The surface this binder covers on FlgB, a flagellar basal body rod protein from Planctomycetota, is almost entirely helical. Leucines, valines, methionines and alanines give it a greasy character, with charged glutamates, lysines and arginines among them. The binder is a 63-residue minibinder that meets this surface mainly through its second and third helices.

Target sequence: MMLFHGVVNSGTVPVLEKVLAYTEARHRMLTENIANIDTPGYKARQLNVPAFQNALKEALSKRQGDRSPLHVRGTSEFQEGASGRLEVAPTEEPAENILFHDRTNMRIEKQMAMLAENTLMHQIAADRLKGRFDSLMTAIRGRVS

Starting binder: MTLKEKYEEFEKRVPDKVLVKPLKKMREALTKRVKEGKITEDTGQTALKQMINFFDFIIEAEK

All structures and outcomes here are computed, so every verdict on binding is a prediction, with no measurement behind it. Each mutant carries one substitution in the binder and is compared with the parent, the best design up to that point.

Is the G37M mutant predicted to bind the target more strongly? No, it appears to bind far more weakly. G37 sits in a binder loop and has no steady contact with the target. The mutant cannot be placed on the target reliably, so contacts offer no explanation. Glycine can adopt backbone angles that strain other residues, and the loop may need that freedom.

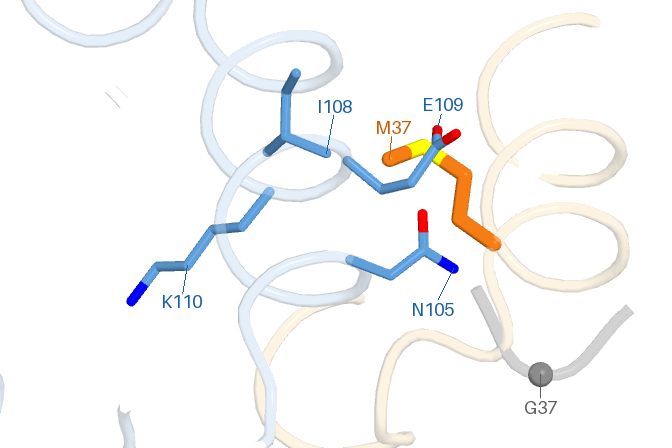
G37M laid onto the parent's pose, with the old residue in gray, the new one in orange and target residues N105, I108, E109 and K110 in blue. These views use one predicted model apiece and draw its polar contacts as dashes; only those that persist from model to model count as bonds in the text.

Would F57M hurt the binder's grip on the target? No, it is predicted to improve it. In helix 3, F57 lies against the target's V15, L56, K57 and L60. Methionine trades V15 for Q53 and keeps the rest. Nearby, binder A61 gains contact with target T12, while binder E62 loses a salt bridge to target R132. A flexible chain may settle here more easily than a rigid ring. This mutant becomes the parent.

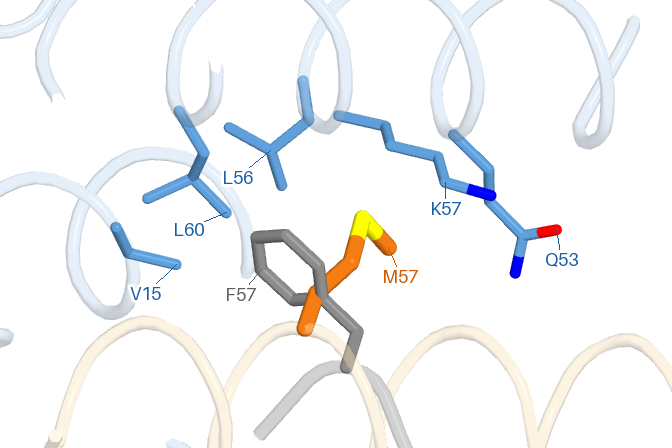
F57M with target residues V15, Q53, L56, K57 and L60.

Will the target be bound less tightly after M51S? No, the prediction is about equally tight binding. M51, in helix 3, rests against target E117 and L120, whereas serine touches M121. Binder M26 and Q50 also lose contact with target A116 and E117, respectively. The long side chain seems dispensable, but with no gain, the parent keeps it.

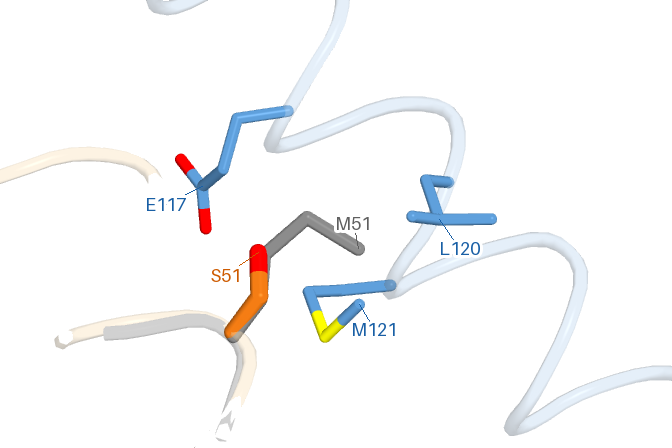
M51S with target residues E117, L120 and M121.

If we introduce E62T, should we expect the binder to improve? No, expect a steep decline. Near the end of helix 3, E62 touches target T12 and forms a salt bridge with target R128. Threonine still reaches T12 but has no charge to offer the arginine, and binder A61 slips off T12. The missing charge pair is the likely cost.

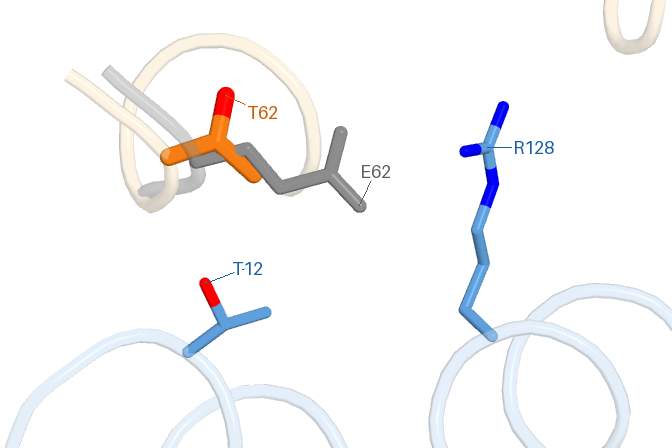
E62T with target residues T12 and R128.

How would M51Y change the interaction with the target? It would weaken it, according to the prediction. Tyrosine keeps target L120 and adds M121 and I124, but both it and binder Q50 lose touch with target E117. Since serine is tolerated here, the trouble may lie in accommodating a bulky ring. Touching more residues does not guarantee a better fit.

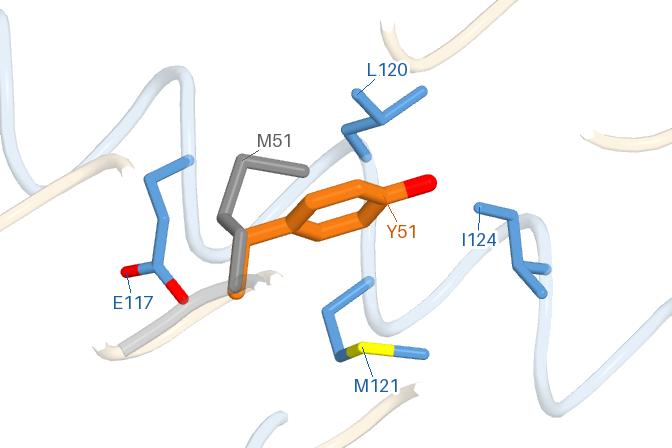
M51Y with target residues E117, L120, M121 and I124.

Is the R33F mutant predicted to bind more strongly? No, it appears comparable. In the parent, this helix 2 arginine only grazes target M112 and A113, and phenylalanine merely brushes A113. A hydrophobic ring probably gains little when so little of it meets the target.

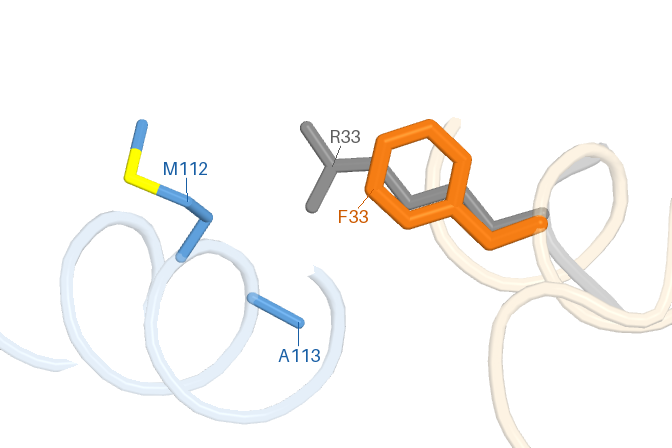
R33F with target residues M112 and A113.

Would E62K hurt the binder's grip? Yes, it is expected to weaken binding. Lysine keeps the contact with target T12 but puts a positive charge beside target R128, where glutamate makes a salt bridge. Binder L19 also parts from R128, and binder M26 from target A116. Together with the threonine result, this suggests that the negative charge matters at position 62.

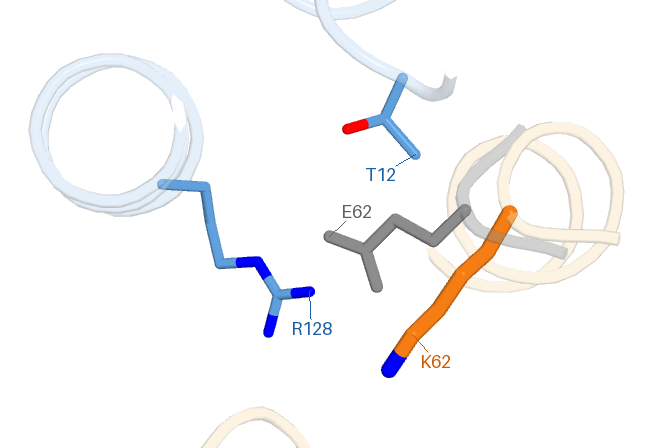
E62K with target residues T12 and R128.

Will the target be bound less tightly after A29F? No, it is predicted to be bound more tightly. A29, in helix 2, makes no lasting contact with the target, while phenylalanine reaches target A116. Alanine's small side chain leaves room above a helix, and the ring plausibly fills that space over A116. A29F is carried forward.

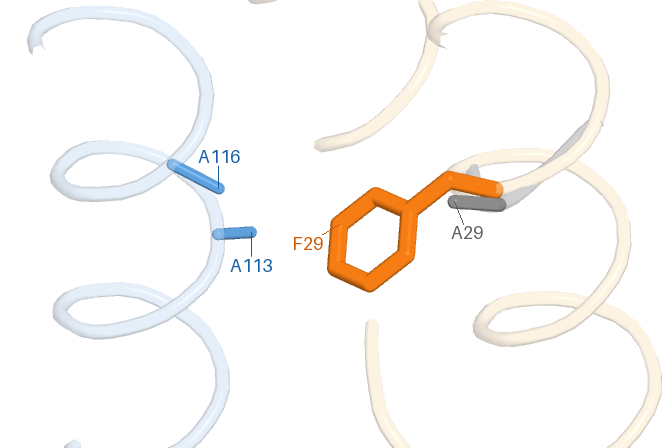
A29F with target residues A113 and A116.

If we introduce M57I, should we expect the binder to improve? Yes, an improvement is expected. Both side chains lie against target Q53, L56 and K57, so the differences show up elsewhere. Binder T46, A47 and N53 gain contacts with target M114, E117 and Q53, respectively, while binder Q50 loses its contact with E117. The stiffer, branched isoleucine may seat the whole of helix 3 better. It joins the parent.

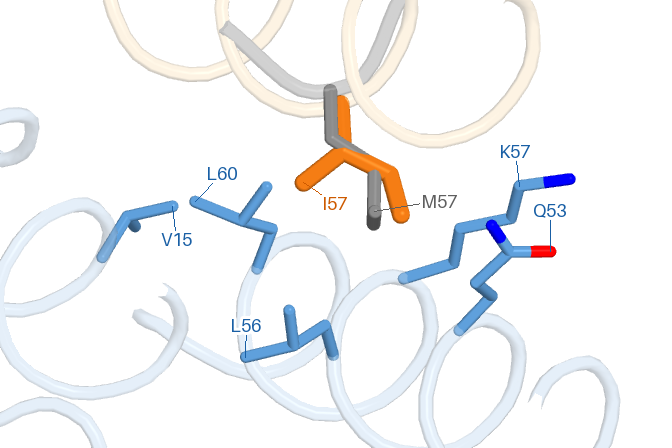
M57I with target residues V15, Q53, L56, K57 and L60.

How would M26I change the interaction? It is predicted to weaken it. From helix 2, M26 spans target A116, E117 and L120. Isoleucine holds on to A116 and L120 but misses E117. It is shorter and branches close to the backbone, which may be the wrong shape for a position that needs reach.

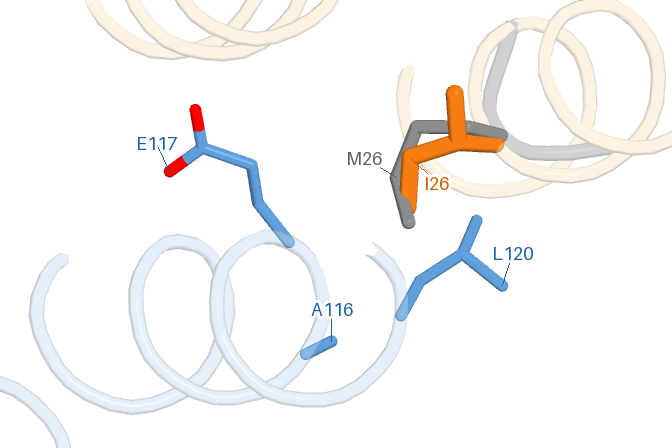
M26I with target residues A116, E117 and L120.

Is the A61H mutant predicted to bind more strongly? No, it appears to bind much more weakly. A61, late in helix 3, nestles among target T12, V15 and L60 and makes a backbone hydrogen bond to T12. Histidine retains only L60, and neighboring binder E60 loses its own contact with that leucine. A rigid, polar ring seems a poor match for this largely nonpolar nook.

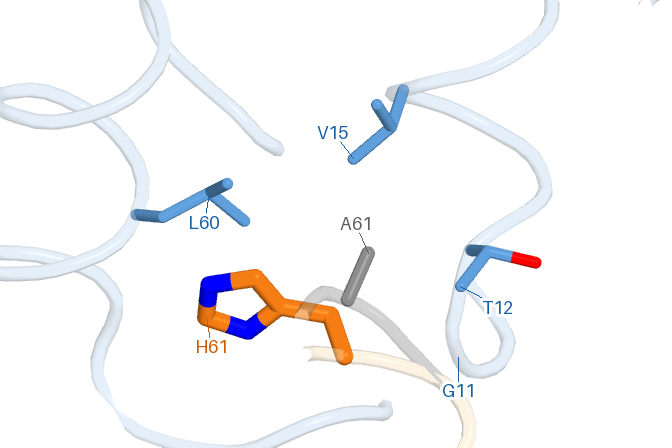
A61H with target residues G11, T12, V15 and L60.

Would Q50N hurt the binder's grip? No, predicted binding holds steady. Q50, in helix 3, touches target V49 and hydrogen bonds to target R26, with a backbone hydrogen bond to target Q53. The shorter asparagine keeps V49 and Q53 but bonds to target E117 in place of R26. One polar contact apparently stands in for the other, and the parent stays as it is.

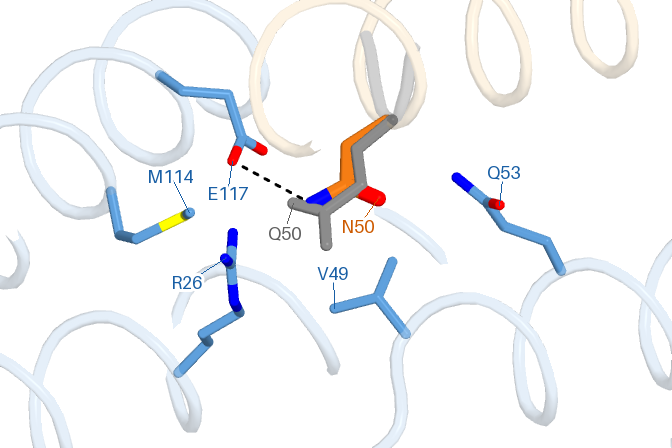
Q50N with target residues R26, V49, Q53, M114 and E117.

Will the target be bound less tightly after A61M? No, about equally tightly in the prediction. Methionine keeps target T12, V15 and L60 and adds L16, though the backbone hydrogen bond goes. Changes elsewhere are mixed too: binder F54 gains target I124, for example, while binder D16 loses its salt bridge to target R128. Size alone therefore seems not to explain the histidine result, since a long, flexible, nonpolar chain is accepted. The parent retains alanine.

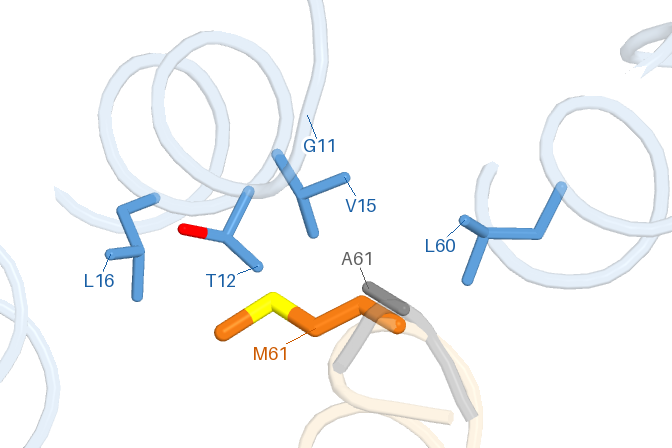
A61M with target residues G11, T12, V15, L16 and L60.

If we introduce L19I, should we expect an improvement? No, expect a decline. Either side chain at this helix 2 position leans on target R128, so the local contact does not explain the result. Farther away, binder M26 loses target E117 and binder E60 loses target L60, hinting that moving the branch point shifts how the binder sits.

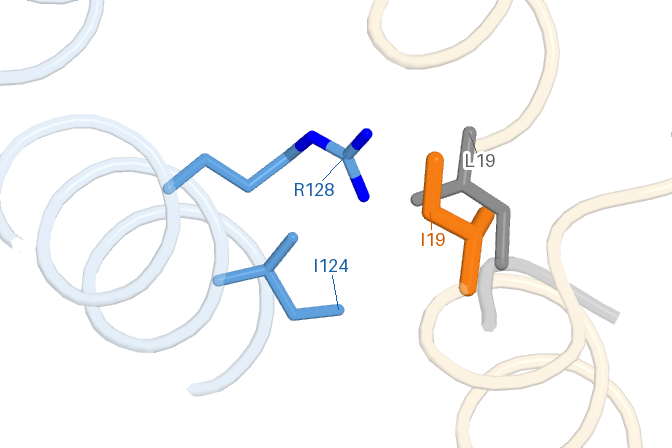
L19I with target residues I124 and R128.

How would K38H change the interaction? It likely wouldn't change predicted binding. This loop lysine rests against target E109 without forming a salt bridge, and histidine does the same. A full positive charge does not seem necessary for that contact.

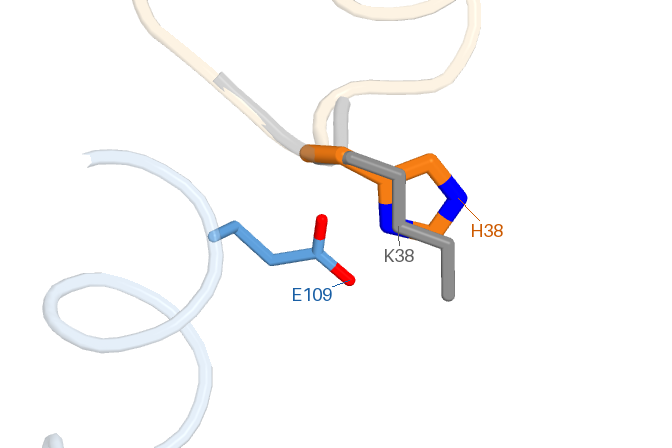
K38H with target residue E109.

Is the F54Q mutant predicted to bind more strongly? No, it appears comparable. F54, in helix 3, is surrounded by target V19, V49, F52, Q53 and M121. Glutamine keeps V19 and M121 and hydrogen bonds to Q53. Binder Q50 gains a hydrogen bond to target E117 and binder L19 reaches target I124, while contacts with target K110 and M114 fall away. The new interactions may offset the lost packing, and phenylalanine stays.

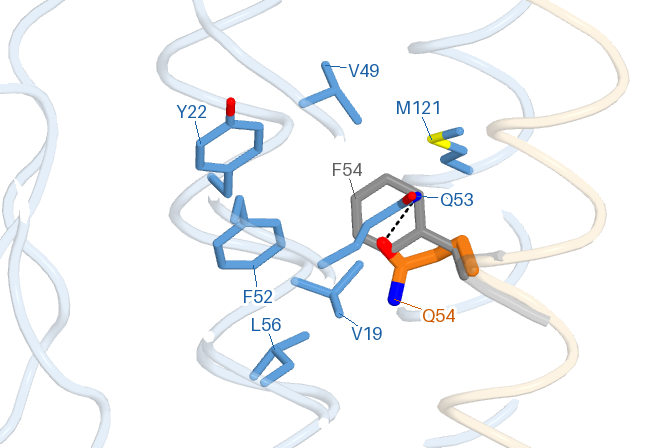
F54Q with target residues V19, Y22, V49, F52, Q53, L56 and M121.

Would M26F hurt the binder's grip? No, it is expected to improve it. Phenylalanine covers the same target residues as methionine: A116, E117 and L120. Binder Q50 gains a hydrogen bond to E117, although binder D16, P22 and T43 lose their links to target R128, I124 and K110, respectively. These exchanges do not clearly explain the gain, but a broad ring may fill the site more fully while keeping the reach that isoleucine lacks. M26F is carried forward.

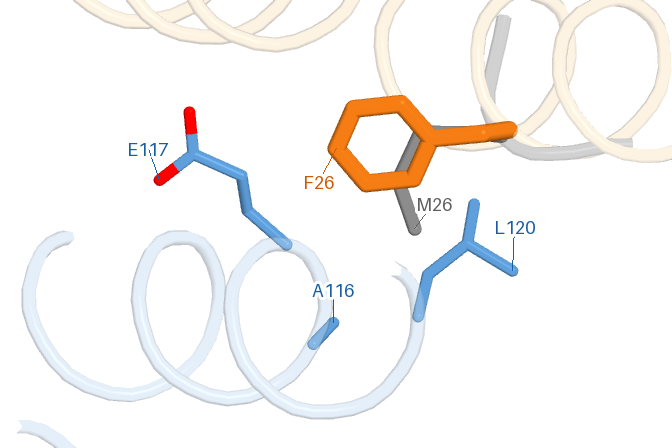
M26F with target residues A116, E117 and L120.

Will the target be bound less tightly after A47L? No, the modelled grip is about the same. A47, in helix 3, only skims target M114 and E117, while leucine presses against both and against A113. Among other shifts, binder D16 regains its salt bridge to target R128, but binder F26 loses target A116. The extra bulk may rearrange the packing without improving it, and it is not kept.

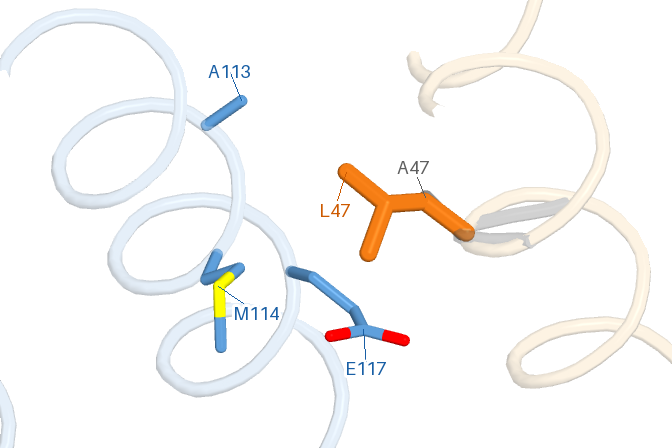
A47L with target residues A113, M114 and E117.

If we introduce I39D, should we expect the binder to improve? No, expect a large decline. This loop isoleucine lies against target E109 and A113, whereas aspartate makes only a glancing contact with A113. Gains elsewhere, including a hydrogen bond from binder R33 to the backbone of E109, do not make up for it. The substitution probably costs twice, removing nonpolar packing and bringing a negative charge near a glutamate.

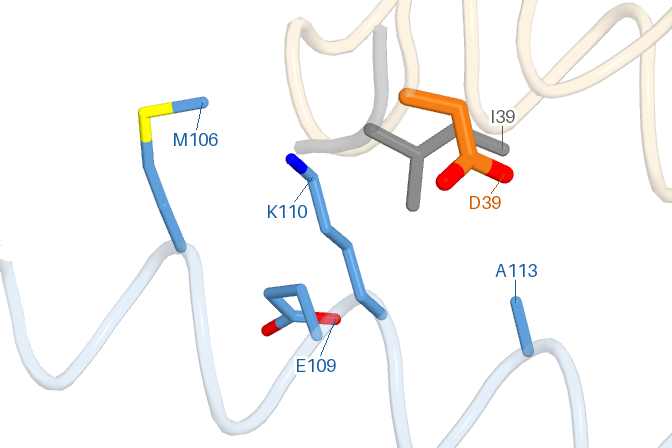
I39D with target residues M106, E109, K110 and A113.

The best design overall combines M26F, A29F and F57I, the last reached by way of methionine. It is predicted to bind far better than the starting binder, and its interface is modelled with confidence.

Final binder: MTLKEKYEEFEKRVPDKVLVKPLKKFREFLTKRVKEGKITEDTGQTALKQMINFFDIIIEAEK

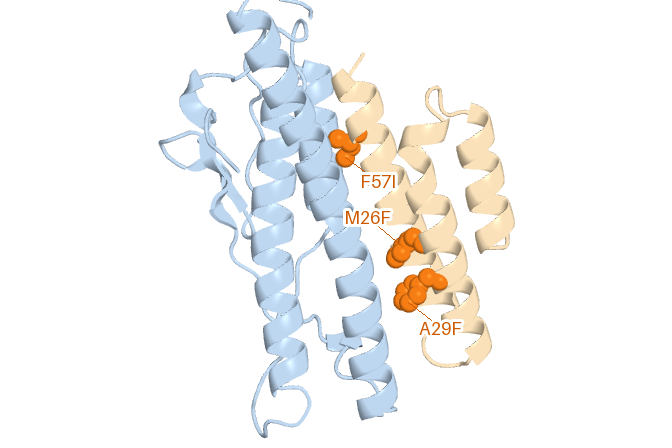
The final complex, with the target in pale blue, the binder in pale orange and the side chains that differ from the start as orange spheres.

So what does this target want from a binder? On helix 2, the predictions favor phenylalanines at 26 and 29, which together cover target A116, E117 and L120, and leucine at 19 against target R128. In the loop, they favor keeping glycine at 37 and a hydrophobic side chain at 39, beside target E109 and A113. On helix 3, they favor isoleucine at 57 against target Q53, L56 and K57, a nonpolar alanine or methionine at 61, and glutamate at 62 to pair with target R128.

Binder positions 33, 38, 47, 50, 51 and 54 each accept at least one alternative with little predicted change. The choices the predictions argue against are methionine in place of the loop glycine, an acid at 39, isoleucine at 19 or 26, a bulky polar ring at 51 or 61, and giving up the negative charge at 62.